# Fitting a helical minibinder to an ArsR-type domain

A binder for this site has to cover leucines and aromatic rings while accommodating the histidines and arginines beside them. Oily surfaces favor burial, but polar groups pay a price when they lose their water. The target is an HTH arsR-type domain-containing protein from Candidatus Woesearchaeota, and the binder is a 75-residue minibinder that meets it with two helices.

Target sequence: MQMSAKQTPKQTLASARHSPRMLAAFYKALGDEQRLAILRQLAQQGEQCICDIAHSLGRDQSVAYRHIRMLEAAGLVLTRKDGPYLLCRIAPGAKKHLEEPPCLKASRRR

Starting binder: PGKLSEEERKEFAEMMQKLANYLAKLFKEYNELAEKMEKNGASEEDMEKLDKIAKTIILTMIYAYFKTLEFLEAQ

Predicted complex (target, then binder):
């Protein structure tokens, strides 16, 4: 956001899904090597259980769980329970960019 | 001879060019919207649009990074 010091926009922070806090959470979630590795694994392999994610990282499940929670809070990952398993996948809003950006989709039929 | 064929290397380069062109378009859209907001004041809808474009740029760059890693691992 680019504003002059004289012209403050009339927006309330309480109504903003795009608040500085939400944007900060997004960038913070992406600023970690292991969270990027989790995103890469999910983008390449699809839905994974948290145990497989922990094993791939070489970390225990509590560490993997904390990373997953940060990614979920940022809107990058969704989780669901399936019996004793916690399954993780790329959130739909992020999936279209992390798995195949629109610019790469086949459109040679014009 | 490398592990990747010349055709595979060319495909990677073409994909990267498409991603670069797409990113350039997104940056242009971002800047045009930001200039409009600076001149006319920011609506909540404008702020949501700007945020969405910024997130799309970042996620596209991360995708490019993942494909670059995949390419390098195949070398």
């Amino acid at each position: 956001m680019q504003m002059s010091a004289k012209q403050t926009p009339k927006q309330t922070l309480a109504s903003a899904r795009h608040s500085p806090r939400m944007l900060a959470a997004f960038y913070k979630a992406l600023g970690d090597e292991q969270r990027l590795a989790i995103l890469r694994q999910l983008a390449q392999q699809g839905e994974q259980c948290i145990c497989d994610i922990a094993h791939s990282l070489g970390r225990d499940q509590s560490v993997a769980y904390r990373h997953i929670r940060m990614l979920e809070a940022a809107g990058l990952v969704l989780t669901r329970k399936d019996g004793p398993y916690l399954l993780c996948r790329i959130a739909p809003g992020a999936k279209k960019h992390l798995e195949e950006p629109p610019c790469l989709k086949a459109s040679r039929r014009r | 001879p490398g592990k990747l064929s010349e055709e595979e290397r060319k495909e990677f380069a073409e994909m990267m060019q498409k991603l670069a062109n797409y990113l350039a378009k997104l940056f242009k859209e971002y800047n045009e919207l930001a200039e409009k907001m600076e001149k006319n004041g920011a609506s909540e809808e404008d702020m949501e649009k700007l945020d969405k474009i910024a997130k799309t740029i970042i996620l596209t760059m991360i995708y490019a990074y993942f494909k670059t890693l995949e390419f390098l691992e195949a070398q």

Every structure and outcome here is computed rather than measured. Each round makes substitutions in the best binder so far, called the reference, and is judged against it.

## Round 1: Lys18Met and Phe66Asn

Binder Lys18, on the first helix, rests against target Leu104, while binder Phe66, on the second, covers target Leu39 and Arg40. According to the prediction, Lys18Met with Phe66Asn makes the binder far worse at holding the target.

No reliable bound arrangement emerges. Trading a hydrophobic ring for a small polar amide is a plausible cause, though the substitutions cannot be separated.

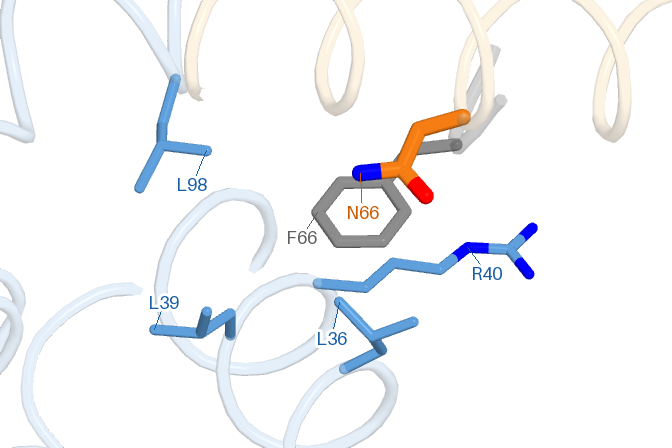
Phe66Asn near target Leu39 and Arg40, with the old side chain gray, the new one orange and target residues blue. Each close-up shows one of several predicted models, with close polar atoms joined by dashes; the text goes by what most predictions agree on, which may be fewer bonds.

## Round 2: Met47Leu and Phe66Ile

Let's talk about Met47Leu with Phe66Ile. The methionine touches target Gln11 and His18, and the ring lies on target Leu39 and Arg40. The pair is predicted to hurt binding.

The binder's placement becomes uncertain. Both replacements are hydrophobic, so shape or reach probably matters at one or both positions.

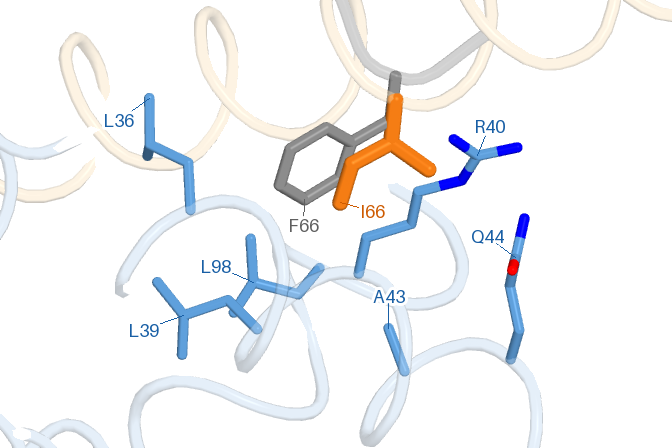
Phe66Ile beside target Leu36, Leu39 and Arg40.

## Round 3: Phe66Tyr

Phe66Tyr adds a hydroxyl to the ring facing target Leu39 and Arg40. So here's the deal with this variant: its predicted binding is far worse.

There is no dependable complex to inspect, but the hydroxyl may lack room or a hydrogen-bond partner among the target's leucines.

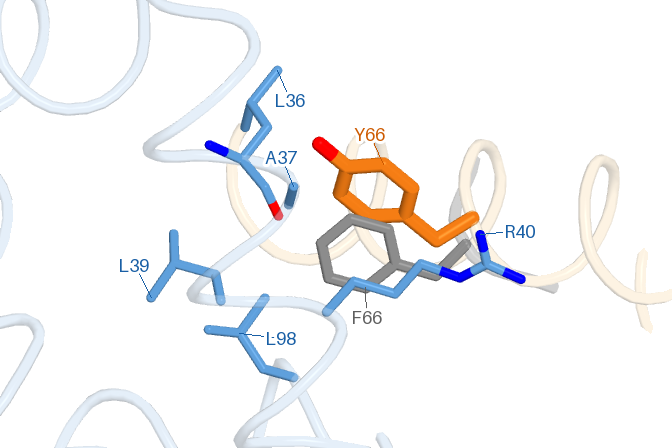
Phe66Tyr laid onto the reference pose, near target Leu36, Leu39 and Arg40.

## Round 4: Lys18Val and Tyr22Val

Binder Lys18 and Tyr22 lean on target Leu104 and Cys103, respectively. What is modeled here is valine at both positions, and it appears to impair binding.

The valines keep those partners, and binder Ala54 gains target Leu23. However, binder Leu19 loses target Pro101, and binder Asp51 comes off target His18. The shorter side chains may change how the helices settle.

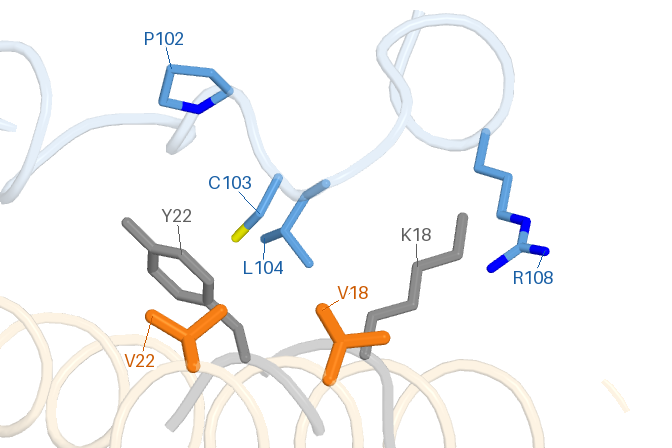
Lys18Val and Tyr22Val beside target Cys103 and Leu104.

## Round 5: Lys55Met and Thr56Ile

On the second helix, binder Lys55 lies against target Phe26, and binder Thr56 against target His97. With Lys55Met and Thr56Ile, interaction with the target is predicted to be favored, and this becomes the reference.

Both contacts persist, and the methionine also reaches target Leu23. Binder Glu44 gains target Arg17, binder Asp51 stops packing against target His18, and binder Lys52 no longer sits near the like-charged target Lys96. More hydrophobic burial and less repulsion could explain the gain, which belongs to the pair.

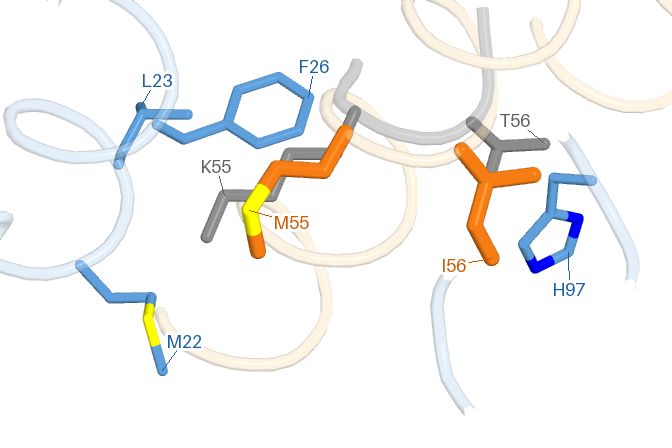
Lys55Met and Thr56Ile with target Leu23, Phe26 and His97.

## Round 6: Ala42Leu and Ile56Pro

Binder Ala42 sits in a loop without a lasting target contact, while binder Ile56 touches target His97. According to the prediction, Ala42Leu with Ile56Pro greatly weakens the binder's hold.

No convincing complex results. Proline lacks the backbone NH that a helix uses for hydrogen bonding, making it the likelier cause.

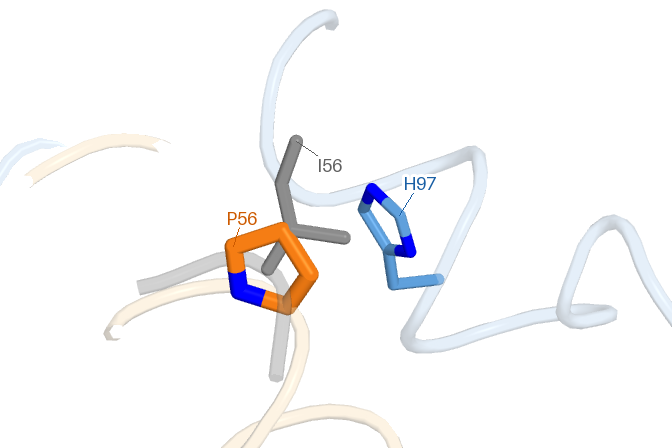
Ile56Pro next to target His97.

## Round 7: Glu44Trp and Ile62Pro

Let's talk about Glu44Trp with Ile62Pro. The glutamate meets target Arg17 and His18, and the isoleucine nestles against target Leu30 and Leu98. Together they are predicted to hurt binding badly.

The binder cannot be placed reliably. Proline probably distorts the helix at the center of the interface, though the bulky tryptophan may contribute.

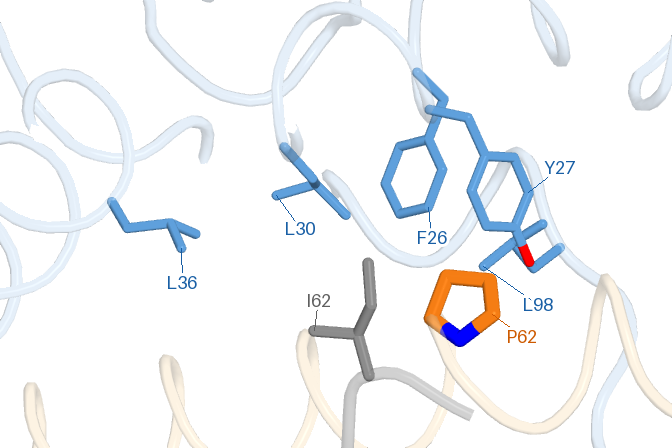
Ile62Pro among target Phe26, Leu30 and Leu98.

## Round 8: Tyr63Phe and Glu70Pro

Binder Tyr63 spans target Leu98, Glu99, Pro101 and Leu104, whereas binder Glu70 only grazes target Arg40. Here's the deal with Tyr63Phe plus Glu70Pro: the variant is expected to bind worse.

The new ring loses target Leu98, the proline still grazes the arginine, and binder Asp51 loses a hydrogen bond to target His18. Either the missing hydroxyl or a strained helix could be responsible.

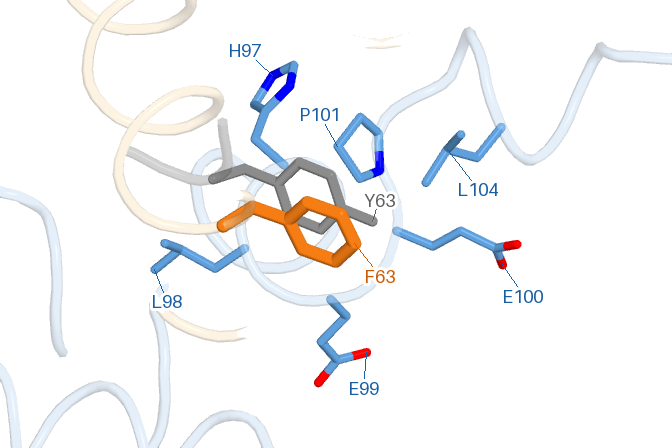
Tyr63Phe with target Leu98, Glu99, Pro101 and Leu104.

## Round 9: Lys52Glu

Binder Lys52 has no consistent partner in the reference. What is modeled is a charge reversal, Lys52Glu, and it appears to leave binding about the same.

The glutamate brushes target Leu13, and binder Glu48 picks up target His18. This position probably remains wet enough to tolerate either charge. The reference keeps lysine.

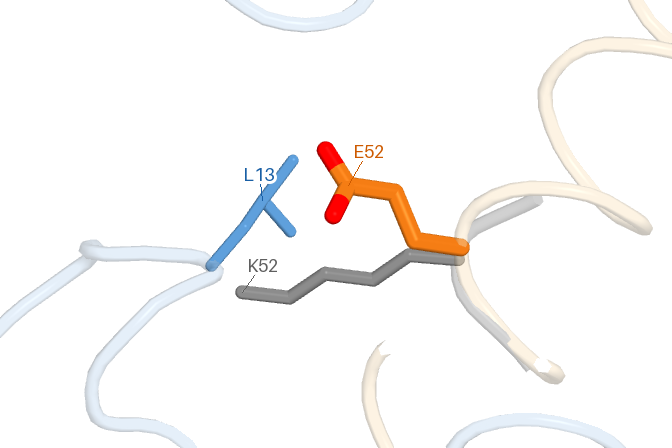
Lys52Glu near target Leu13.

## Round 10: Met55Glu

Binder Met55 covers target Leu23 and Phe26. Under Met55Glu, the interaction is predicted to be strongly disfavored.

No trustworthy pose remains. A carboxylate here would likely shed water with nothing on the hydrophobic patch to compensate.

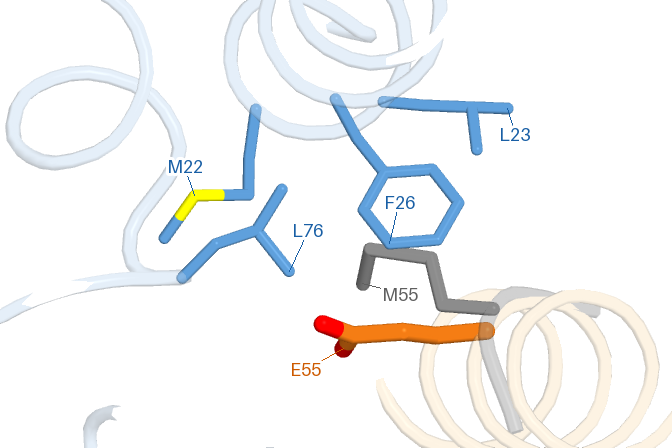
Met55Glu laid onto the reference pose, near target Met22, Leu23 and Phe26.

## Round 11: Asp51Val

Binder Asp51 hydrogen-bonds to target His18. According to the prediction, Asp51Val makes the binder better at holding the target, and it joins the reference.

Valine fits against the target loop at His18, Ser19 and Pro20. Binder Met47 moves from target His18 to Pro20, binder Lys52 gains target His18, and binder Glu44 loses target Arg17. Compact nonpolar packing seems worth more here than a hydrogen bond that competes with water.

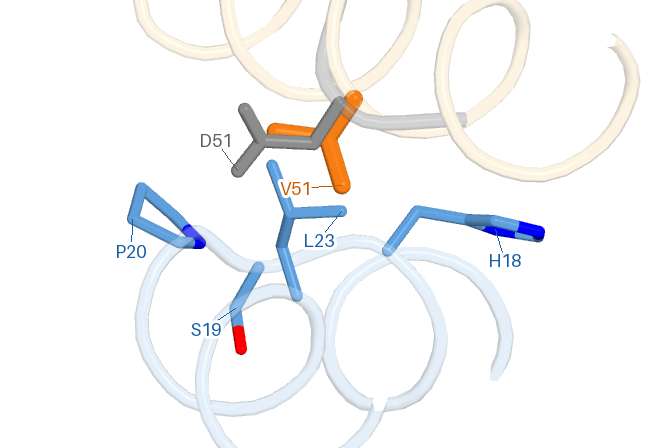
Asp51Val beside target His18, Ser19 and Pro20, with the old binder laid onto the new pose.

## Round 12: Leu59Gln and Glu73Gln

Let's talk about Leu59Gln with Glu73Gln. The leucine sits among target Phe26, Ala94, His97 and Leu98, and the glutamate forms a salt bridge with target Arg40. The pair severely hurts predicted binding.

The bound geometry is unresolved. Burying a polar amide and removing a charge pair could both be costly.

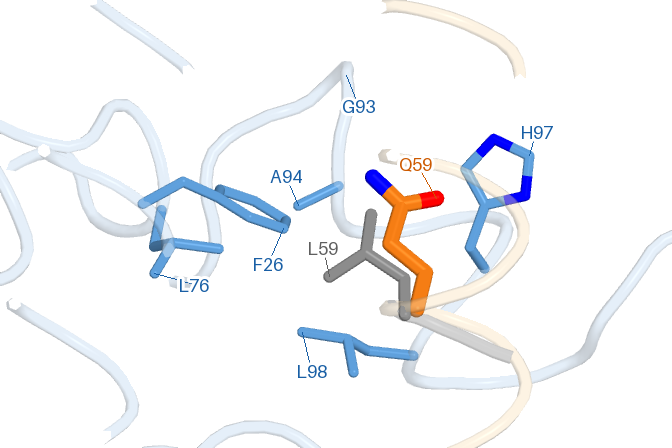
Leu59Gln laid onto the reference pose, among target Phe26, Ala94, His97 and Leu98.

## Round 13: Leu59Ala

Leu59Ala trims the side chain in that same pocket of target Phe26, Ala94, His97 and Leu98. Here's the deal: computed binding is far worse.

Alanine reaches only target His97, and target Leu23 now meets binder Ala54 instead of binder Met55. The pocket is probably left underfilled.

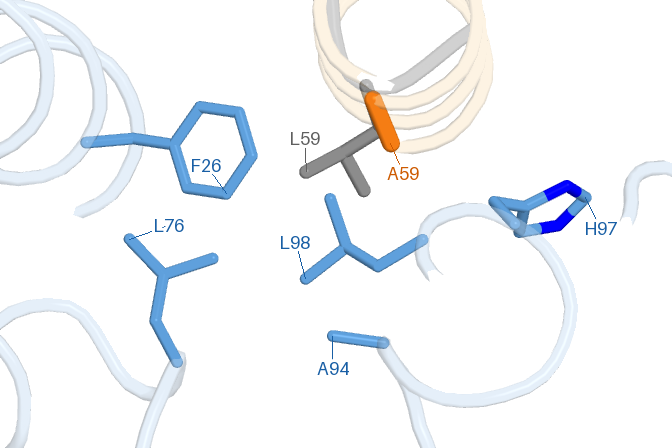
Leu59Ala with target Phe26, Ala94, His97 and Leu98.

## Round 14: Val51Phe

Binder Val51 rests on target His18, Ser19 and Pro20. The modeled substitution is Val51Phe, and it appears to impair binding.

The ring meets target Met22 and Leu23 instead. Binder Met47, Lys52 and Met55 lose target Pro20, His18 and Met22, respectively. Phenylalanine seems too large to sit against the loop without disturbing its neighbors.

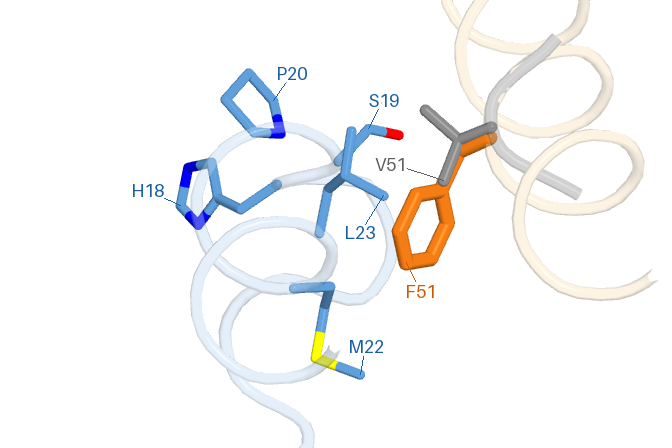
Val51Phe near target His18, Pro20, Met22 and Leu23.

## Round 15: Ile58Leu and Glu73Tyr

Binder Ile58 touches target Phe26 and Tyr27, while binder Glu73 pairs with target Arg40. With Ile58Leu and Glu73Tyr, the interaction is expected to be heavily disfavored.

Leucine keeps target Phe26 but trades Tyr27 for Leu30, and the new tyrosine hardly reaches the arginine. The lost salt bridge, the altered branching, or both may account for this.

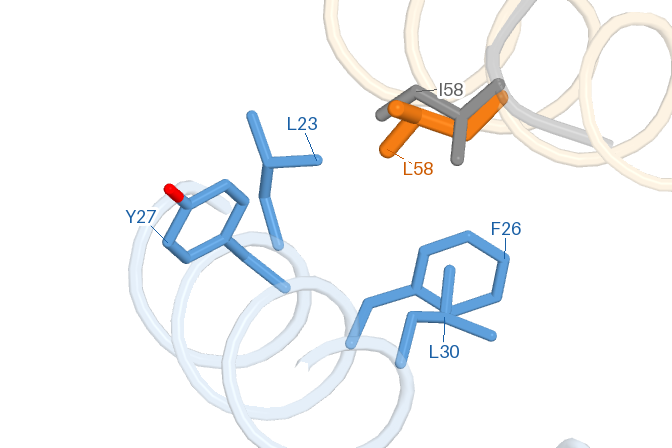
Ile58Leu beside target Phe26, Tyr27 and Leu30.

## Round 16: Lys18Met and Glu48Lys

Binder Lys18 contacts target Leu104, and binder Glu48 contacts target Ser15. According to the prediction, Lys18Met with Glu48Lys weakens the binder's hold.

Methionine keeps its partner, but the new lysine only skims target Ser19. Binder Val51 loses target His18 and Pro20, and binder Lys52 also loses that histidine. The losses cluster near the charge reversal, suggesting that it unsettles packing against the loop.

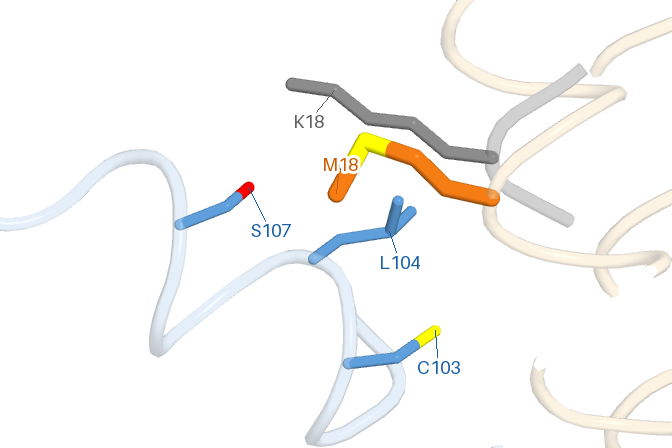
Lys18Met near target Cys103 and Leu104.

## Round 17: Glu48Lys and Glu70Leu

Let's talk about Glu48Lys with Glu70Leu. The first glutamate touches target Ser15, and the second lightly brushes target Arg40 and Gln44. This combination is predicted to hurt binding greatly.

The pose shifts, the lysine again skims target Ser19, and the same loop contacts disappear. Leucine stays at the fringe of target Arg40 and Gln44. Removing a negative charge near the arginine may compound the trouble at the loop.

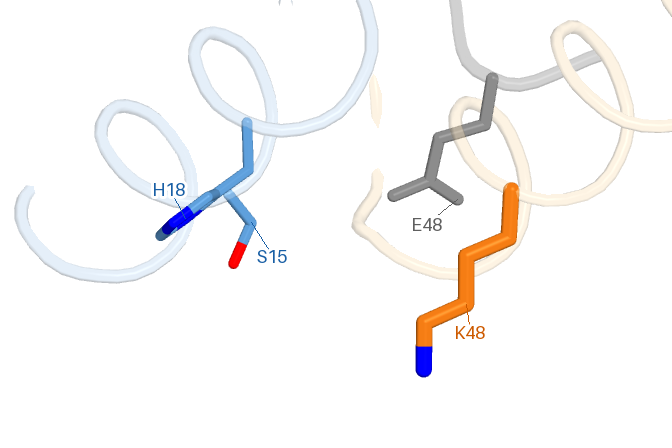
Glu48Lys with target Ser15 and His18.

## Round 18: Met55Tyr

In the current reference, binder Met55 stretches across target Met22, Leu23 and Phe26. So here's the deal with Met55Tyr: it is predicted to bind far worse.

Tyrosine retains only target Phe26. A rigid ring presumably cannot follow this surface as flexible methionine does.

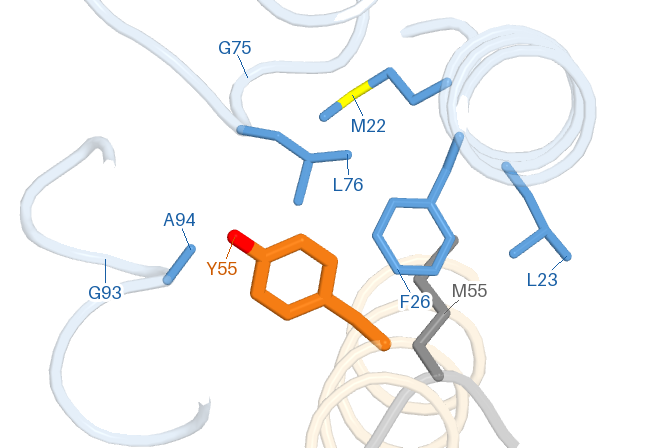
Met55Tyr beside target Met22, Leu23 and Phe26.

## Round 19: Ile58Val and Glu70Asp

Binder Ile58 lies on target Phe26 and Tyr27, and binder Glu70 scarcely reaches target Arg40 and Gln44. What is modeled is Ile58Val with Glu70Asp, and it appears to enhance binding. Both enter the reference.

Valine keeps both aromatic partners, while aspartate forms a salt bridge with target Arg40 and a hydrogen bond to target Gln44. Binder Tyr63 loses target Glu100. The shorter acid may position its charge better, but neither substitution is tested alone.

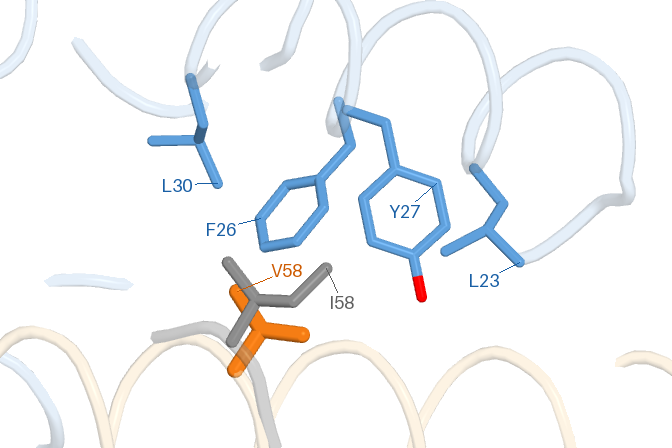
Ile58Val with target Phe26 and Tyr27.

## The resulting design

The best design carries Asp51Val, Lys55Met, Thr56Ile, Ile58Val and Glu70Asp. It is predicted to bind far better than the start, and its interface is modeled with confidence.

Final binder: PGKLSEEERKEFAEMMQKLANYLAKLFKEYNELAEKMEKNGASEEDMEKLVKIAMIIVLTMIYAYFKTLDFLEAQ

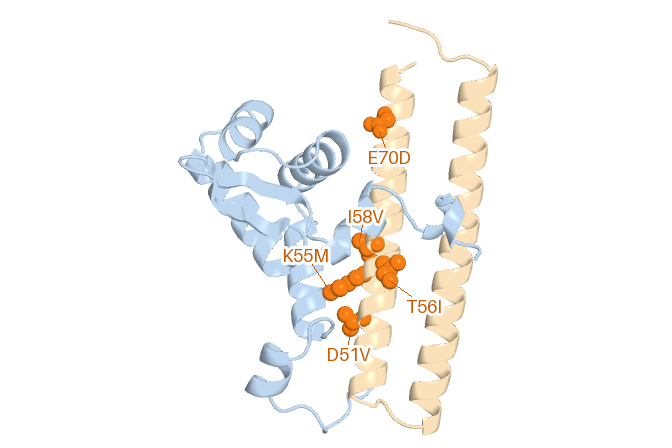
The final complex, with the target pale blue, the binder pale orange and side chains that differ from the start as orange spheres.

## What this target wants

The predictions favor a closely fitted hydrophobic stripe along the binder's second helix. Single substitutions give the clearest evidence: compact Val51 against the target's His18 loop, flexible Met55 over target Met22, Leu23 and Phe26, pocket-filling Leu59, and Phe66, without a hydroxyl, against target Leu39 and Arg40. The binder's beta-branched Ile56, Val58 and Ile62 complete the stripe, although they are only tested in pairs.

At the edges, the favored design offers acids, Asp70 and Glu73, to target Arg40 and keeps its Glu48 near target His18. Binder Tyr63 and the first helix, including Tyr22, cover the target stretch from Pro101 to Leu104.

The predictions argue against prolines in the second helix, polar groups on the hydrophobic patches and probably a positive charge at binder position 48. They also favor matching size as well as oiliness, which means avoiding aromatic rings at binder positions 51 and 55 and a side chain as small as alanine at 59.